# Side-chain replacements in an antibody Fv modelled against GlpE

The target is the bacterial thiosulfate sulfurtransferase GlpE.

Target sequence: MQLLDPTDAHAFLQRTPAALFIDCRSEMEHLFVGHPAGAHHVSWNDGPHWEVNPEFVPTVRKLSGHGFDRPIVLICRSGNRSAAAARALEEAGFSDVYVVRHGFEGDLDATRHRNTLNGWRHAGLPWEQC

Starting Fv, with heavy chain (HC) and light chain (LC) each numbered sequentially: VH: QVQLQESGPGLVKPSETLSLTCTVSGFSLSSRRAHWVRQAPGKGLEWLGVIFGNEYTRYNTPFTSRLTISVDTSKNQFSLKLSSVTAADTAVYYCARRDPGGDMHWGQGTLVTVSS VL: EIVLTQSPDFQSVTPKEKVTITCRASQSVYEFLHWYQQKPDQSPKLLIKHIEELESGIPSRFSGSGSGTDFTLTINSLEAEDAATYYCQQTFSSKWTFGQGTKLEIK

Predicted starting complex, target first:
């Protein structure tokens, strides 16, 4: 997989209509923390058990229309879940997978706050919440 | 450099099973994907099916009941089996692969004639 | 199924002339449209990937254009060695489809 900084990922998505943008965080993160504008929600894992979602790869296949060469851009909170999800997609045959570096909320700062150093929302990119 | 080579019998009797192997050499051993395409004499290219590294397969609709594509990862080999063949299955058979980044690799093709 | 329709099926052409071959898709295939050249008794050879990206070693007289559903292969100054059958291919779906082919012959 390839890593993209949030601003590069946004620019890539704007110029690449074939690309599929996926928020792989939990449903509660997607709804209440917020999510990038235009992202489909397909959780990599979710509470209460936090086991890997066995429907993740099948759902992405369906969303892609079985277009295994379409660019797939994954975003999670800070990068870890999207890296695991990217490896699963590559093993399933997706050939063009990207991960948004630092994710939606970014890294914790010295006082344990997010959105202060990096991430999609910190970069001022389009996002929504419920 | 990725290379693909088809191998198998050049002559198959009607009603029997056509069986071919595609051997992949070079890099990209971790990406176990192959497509099979055939071309009947004087006709166009006909996609048959694909297998991915997790053994997920897709077949062209007319072949779903007769076609099996498989992979042997220890030998870097992809196999095609087409059952109940007729003269209409006479063709040059290719294995092909699309790499990340969009590069395409085709085998040289192997002619299979279905004749009694 | 994504159907690709080429035009023309056959064309007899004079060397040095400009040749255009069209490919129309039954739905958008985005950038996943590719062009092949096939000479008798040879495997297909990729000329152009992703609409307009010329493969390494392919002469600059070949070019591709188009978007969405309508695509064109152009040979700006035909050489005798360009006599072949040309196919468009979509890879948007993992179920690949090909155009029916366009045979070019030299007058």

All structures and binding outcomes described here are computed predictions, not measurements.

## 1. HC position 56 and LC position 94

Owing to two replacements, Y to T at HC position 56 and S to Y at LC position 94, the complex is predicted to weaken. In the starting design, HC Y56 in CDR-H2 lies against target R61 and F68 and hydrogen-bonds to target H66. LC S94 in CDR-L3 bonds to the backbone of the same histidine and also touches target F68. The candidate cannot be placed reliably, so its contacts are unknown, and neither replacement can be blamed alone. The starting design remains the running best.

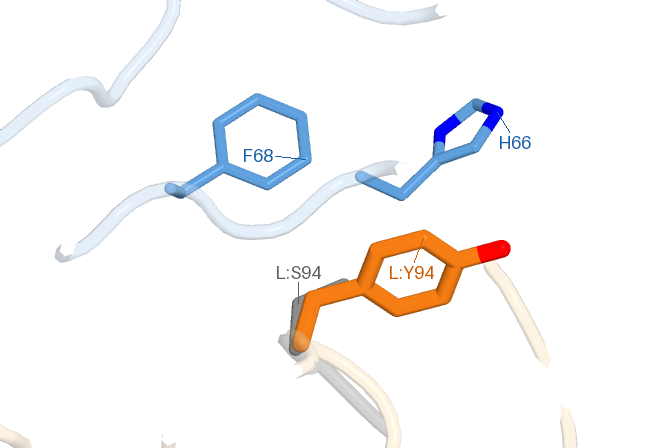
S to Y at LC position 94, overlaid on the earlier pose, with the old side chain gray, the new one orange, and target H66 and F68 blue. Dashes in these pictures mark polar contacts in a single prediction; some don't hold up in repeat predictions, and the text doesn't count them.

## 2. HC position 33 and LC position 32

Binding is examined for R to S at HC position 33 together with F to L at LC position 32, and the prediction is a loss relative to the running best. HC R33 in CDR-H1 forms a salt bridge with target D69, while LC F32 in CDR-L1 rests on target D69 and R70. No dependable pose emerges for the candidate. Shrinking both neighbours of that aspartate may leave its loop poorly held, and the pair is dropped.

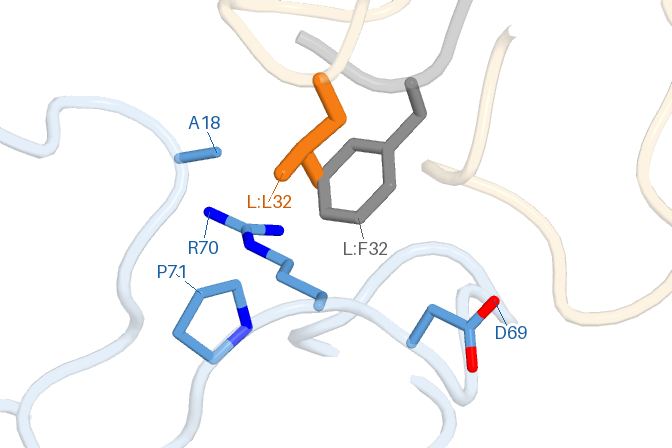
F to L at LC position 32, with target A18, D69, R70 and P71.

## 3. HC position 52

For F to A at HC position 52, the computed verdict is strongly beneficial. The CDR-H2 phenylalanine contacts target F68 and G93, whereas alanine keeps only F68. Contacts appear elsewhere, however, between HC R33 and target F68 and between LC F32 and target A18. The bulky ring plausibly holds the surfaces apart, and a methyl group lets neighbouring loops settle closer. This candidate becomes the running best.

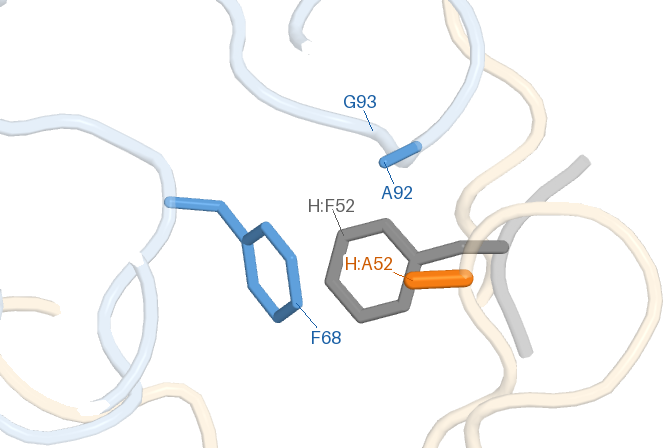
F to A at HC position 52, with target F68, A92 and G93.

## 4. HC position 98

With R to K at HC position 98, the complex is predicted to hold about as well as before. In CDR-H3, both side chains lie against target D69 and form a salt bridge with it. A positive charge on a long, flexible arm therefore seems sufficient, without any particular need for the guanidinium group. The running best keeps its arginine.

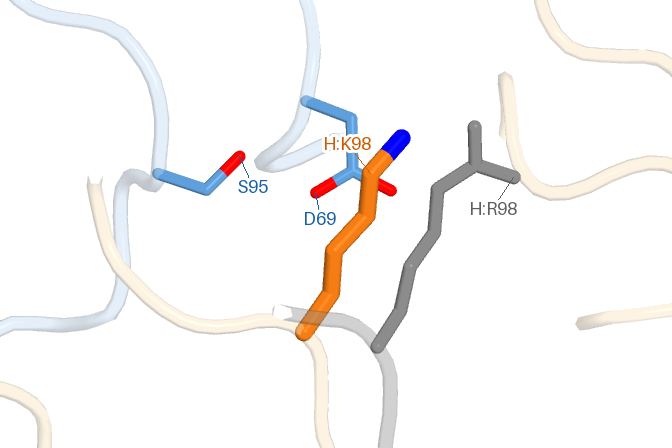
R to K at HC position 98, with target D69 and S95.

## 5. HC position 33

Modelled binding for R to Q at HC position 33 shows a gain over the running best. The arginine touches target F68, pairs with target D69 and hydrogen-bonds to the backbone of target G93. Glutamine keeps the F68 contact, lacks the G93 bond and exchanges the salt bridge for a hydrogen bond, while LC T91 gains its own bond to target D69. Since HC R98 already supplies a countercharge, a smaller neutral donor may fit better than a second arginine. The replacement is carried forward.

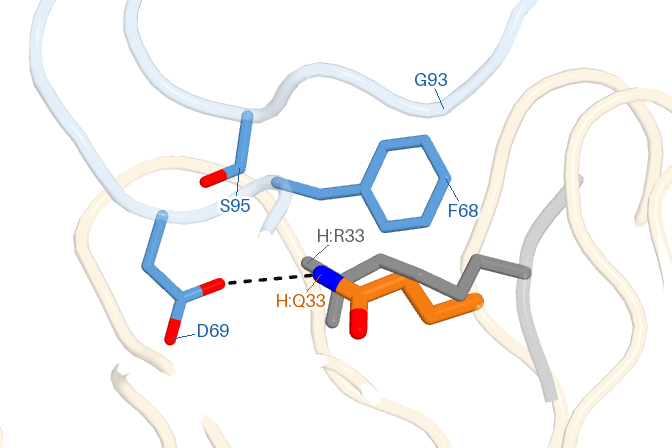
R to Q at HC position 33, with target F68, D69, G93 and S95.

## 6. HC position 56

Owing to Y to E at HC position 56, the modelled complex weakens greatly. Glutamate forms a salt bridge with target R61 but gives up the tyrosine's packing against target R61 and F68 and its hydrogen bond to target H66. HC A52 also loses touch with target F68. A charge pair apparently cannot substitute for a ring that covers nonpolar surface while offering a hydroxyl, and tyrosine is retained.

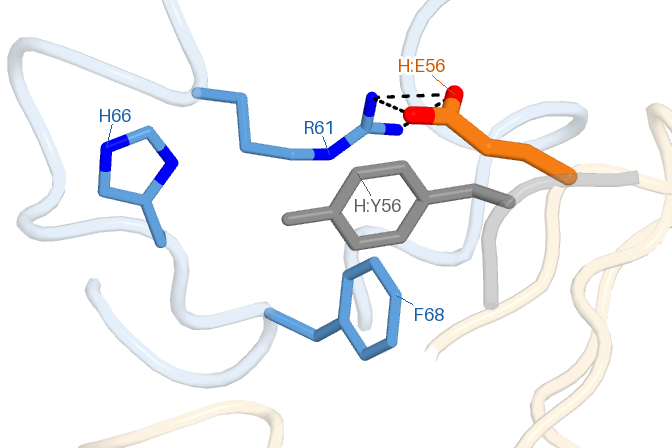
Y to E at HC position 56, with target R61, H66 and F68.

## 7. LC position 30

When Y to V at LC position 30 is examined, the result is a large predicted loss in binding. This CDR-L1 tyrosine covers target P17 and A18, and the valine candidate yields no trustworthy pose. Aromatic rings stack well on proline, and a short, branched side chain probably cannot reach that surface despite being hydrophobic. The running best is unchanged.

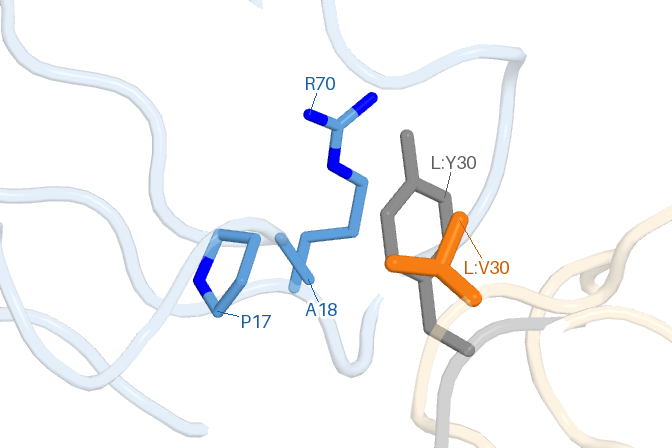
Y to V at LC position 30, with target P17, A18 and R70.

## 8. HC position 54 and LC position 94

For N to D at HC position 54 combined with S to G at LC position 94, the predicted effect is beneficial. HC N54 in CDR-H2 has no persistent partner, whereas aspartate forms a salt bridge with target R61, touches target A92 and makes a backbone-to-backbone hydrogen bond with target E91. Nearby, HC G53 also bonds to that backbone, and HC V50 meets target F68.

LC G94 gives up the serine's bonds to target H66 and its contact with target F68, and only grazes target G65 to G67. Hydrogen bonds from HC Q33 to target D69 and from HC R58 to the target H66 backbone also disappear. The new CDR-H2 contacts may outweigh these losses, but neither replacement is tested alone. Both enter the running best.

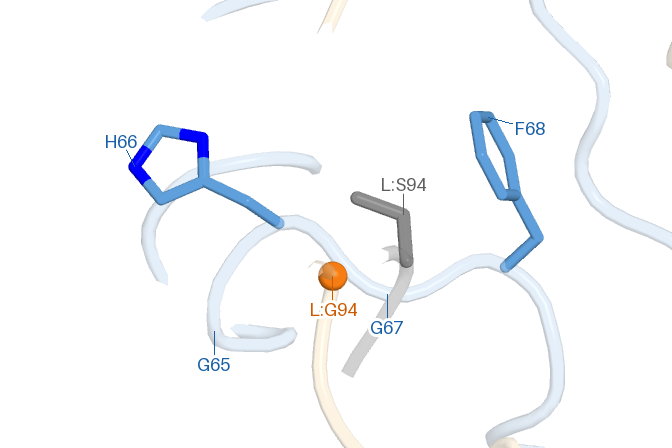
S to G at LC position 94, with target G65, H66, G67 and F68.

## 9. LC position 96

With W to F at LC position 96, the complex is expected to weaken. Neither residue at this CDR-L3 site maintains contact with the target, so the contacts do not explain the result. The larger ring may support the junction between the two variable domains, although this is conjecture. Tryptophan stays.

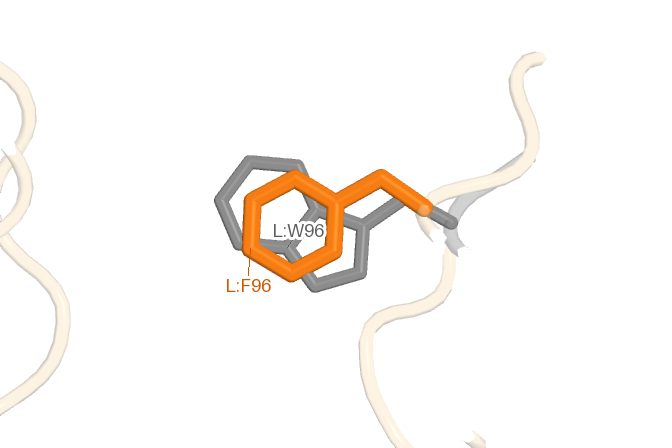
W to F at LC position 96, with no target residue near enough to draw.

## 10. HC position 58

Binding is examined for R to F at HC position 58, and the prediction is approximate parity with the running best. Either side chain in this CDR-H2 position leans on target H66, suggesting that the contact does not require a charge. LC G94 gains a backbone hydrogen bond to target G65, while bonds from HC Q33 to target G93 and from HC G53 to target E91 are lost. These shifts may roughly cancel, and the replacement is not adopted.

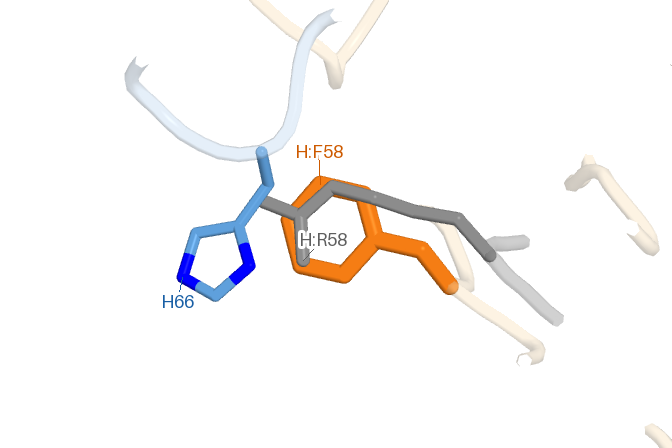
R to F at HC position 58, with target H66.

## 11. HC positions 54 and 58

For D to H at HC position 54 with R to Y at HC position 58, the computed verdict is detrimental. Tyrosine preserves the contact with target H66, but histidine loses the aspartate's hold on target R61, E91 and A92. HC V50, G53 and Y56 also lose their respective links to target F68, E91 and H66. In return, HC Q33 bonds to target D69, and HC Y56 touches target V57 and A92. Because HC position 58 tolerates phenylalanine, histidine is the likelier cause, though it is not isolated. Neither replacement is kept.

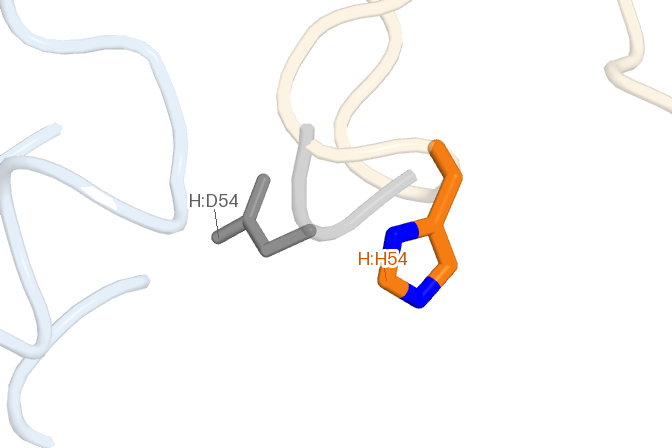
D to H at HC position 54, with the old binder overlaid on the new pose and no target residue near enough to draw.

## 12. LC position 93

Owing to S to E at LC position 93, the complex is predicted to weaken sharply. The CDR-L3 serine only brushes target G67, and glutamate makes similarly faint contact with target G65, H66 and G67. These contacts do not account for so large an effect. One possibility is that a carboxylate sheds water near this loop without finding a compensating partner. The running best retains serine.

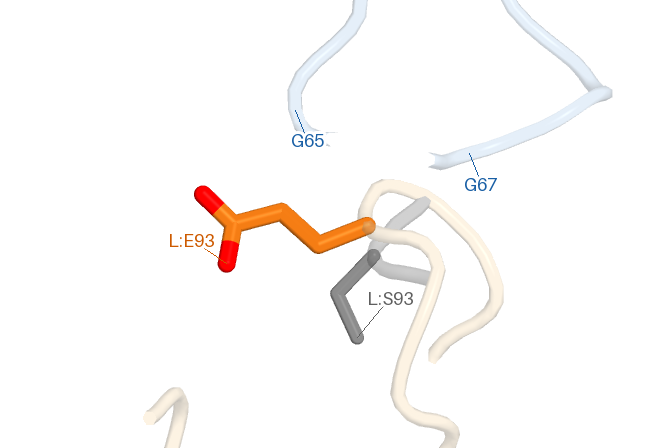
S to E at LC position 93, with target G65 and G67.

## 13. HC position 33

Modelled binding for Q to W at HC position 33 falls far below that of the running best. Glutamine at this stage sits against target F68 and hydrogen-bonds to the backbone of target G93. With tryptophan, the binding arrangement becomes uncertain. The rigid indole is probably too bulky for a site that accommodates the flexible chains of glutamine and arginine, and the candidate is set aside.

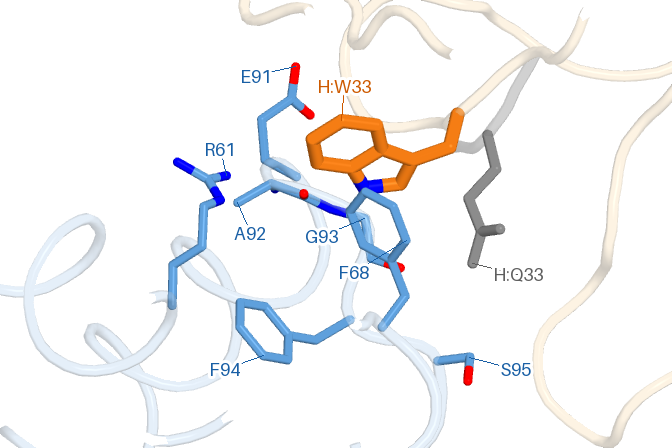
Q to W at HC position 33, overlaid on the earlier pose, with target R61, F68 and E91 to S95.

## 14. LC position 31

For E to L at LC position 31, the predicted effect is unfavorable. The CDR-L1 glutamate skims target T16 and A18, whereas leucine makes no lasting contact. The backbone bond between HC G53 and target E91 is also lost. A polar residue may suit this edge of the interface better, although such marginal contacts explain little. Glutamate is kept.

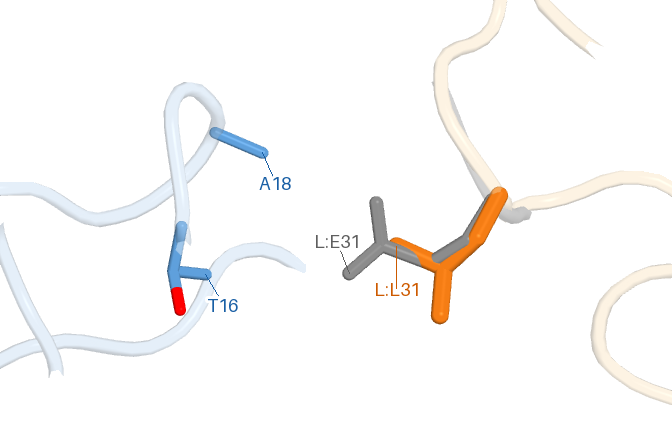
E to L at LC position 31, with target T16 and A18.

## 15. LC position 94

With G to E at LC position 94, the modelled complex weakens. Where glycine hardly meets the target, glutamate lies against target H66 and F68 and forms a backbone hydrogen bond with that histidine. HC R98 gains packing against target D69, but HC R58 loses target H66. Added contacts are thus no guarantee of improvement, perhaps because a long, charged side chain displaces a neighbour and is costly to bury. Glycine remains in the running best.

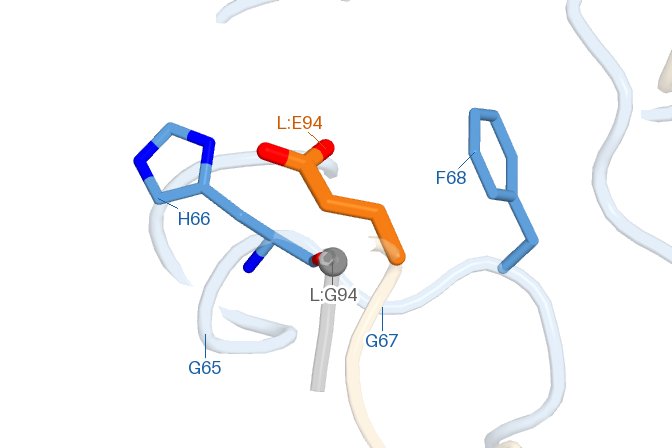
G to E at LC position 94, with target G65, H66, G67 and F68.

## 16. HC position 56

Binding is examined for Y to D at HC position 56, and the result is a large predicted loss. Aspartate touches target R61 and forms a salt bridge with it, but lacks the tyrosine's contacts with target F68 and H66. HC G53 and D54 both lose their backbone bonds to target E91. As with glutamate, complementary charge seems a poor exchange for the aromatic ring, and tyrosine stays.

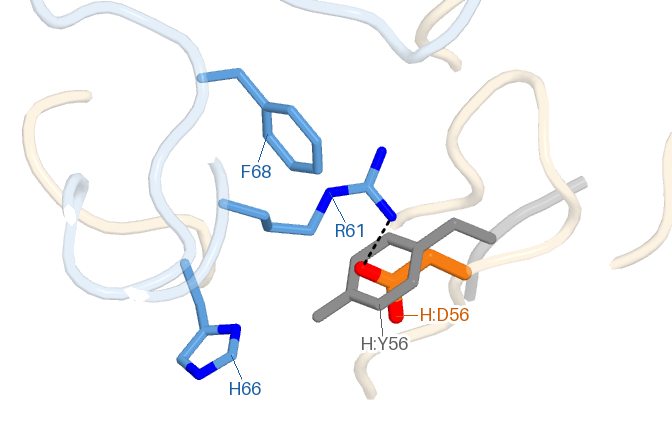
Y to D at HC position 56, with target R61, H66 and F68.

## 17. HC position 31 and LC position 93

For S to G at HC position 31 with S to E at LC position 93, the computed verdict is strongly detrimental. HC S31 in CDR-H1 has no stable contact, and glycine only brushes target E90, E91 and G93. LC E93 grazes target G65 in addition to the G67 that serine reaches. The backbone bonds from HC G53 and D54 to target E91 disappear. The LC replacement is very unfavorable alone and could explain the outcome, leaving the glycine's effect unresolved. Neither is adopted.

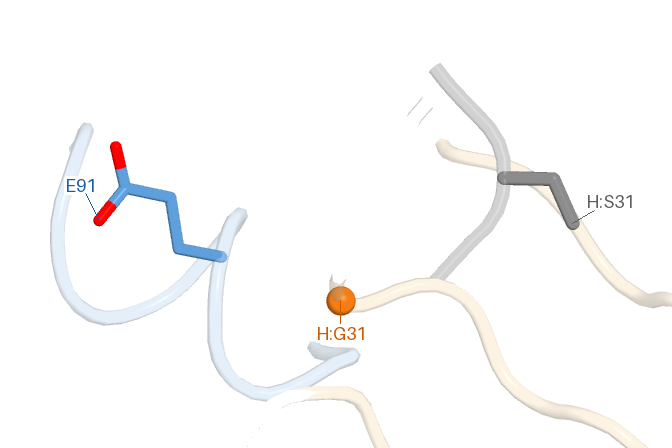
S to G at HC position 31, with target E91 and the old binder overlaid on the new pose.

## The resulting design and what the target favors

The best design overall is candidate 8, which is predicted to bind far better than the starting Fv and has a confidently modelled interface. It carries R to Q at HC position 33, F to A at HC position 52, N to D at HC position 54 and S to G at LC position 94.

Final sequence: VH: QVQLQESGPGLVKPSETLSLTCTVSGFSLSSRQAHWVRQAPGKGLEWLGVIAGDEYTRYNTPFTSRLTISVDTSKNQFSLKLSSVTAADTAVYYCARRDPGGDMHWGQGTLVTVSS VL: EIVLTQSPDFQSVTPKEKVTITCRASQSVYEFLHWYQQKPDQSPKLLIKHIEELESGIPSRFSGSGSGTDFTLTINSLEAEDAATYYCQQTFSGKWTFGQGTKLEIK

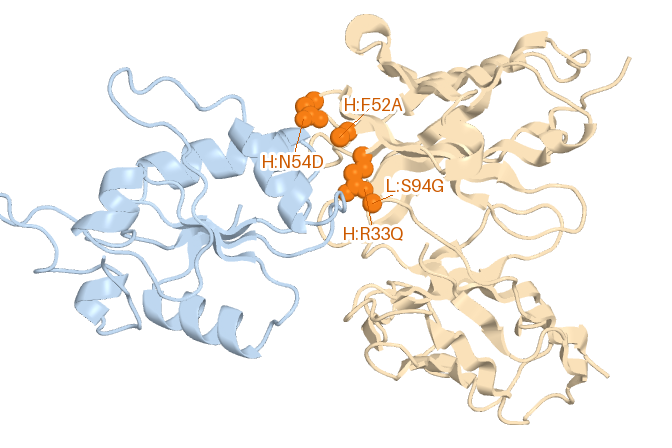
The final complex, with the target pale blue, the binder pale orange and side chains that differ from the start as orange spheres.

The predictions favor a binder that surrounds target F68 with HC V50, a small residue at HC position 52, a medium-sized neutral polar one at HC position 33 and tyrosine at HC position 56. Target D69 is met by a positive side chain at HC position 98, either arginine or lysine, and by a hydrogen bond from LC T91. Aspartate at HC position 54, favored together with glycine at LC position 94, pairs with target R61, while HC R32 and the CDR-H2 backbone hold target E91. The aromatic LC residues Y30, F32 and F92 cover target P17, A18 and R70, and HC position 58 accepts arginine or phenylalanine against target H66.

The predictions disfavor bulky rings at HC positions 33 and 52, acidic residues at HC position 56 and LC positions 93 and 94, smaller substitutes for LC Y30 and W96, and leucine at LC position 31. Above all, they favor a close fit around target F68 over a salt bridge gained at its expense.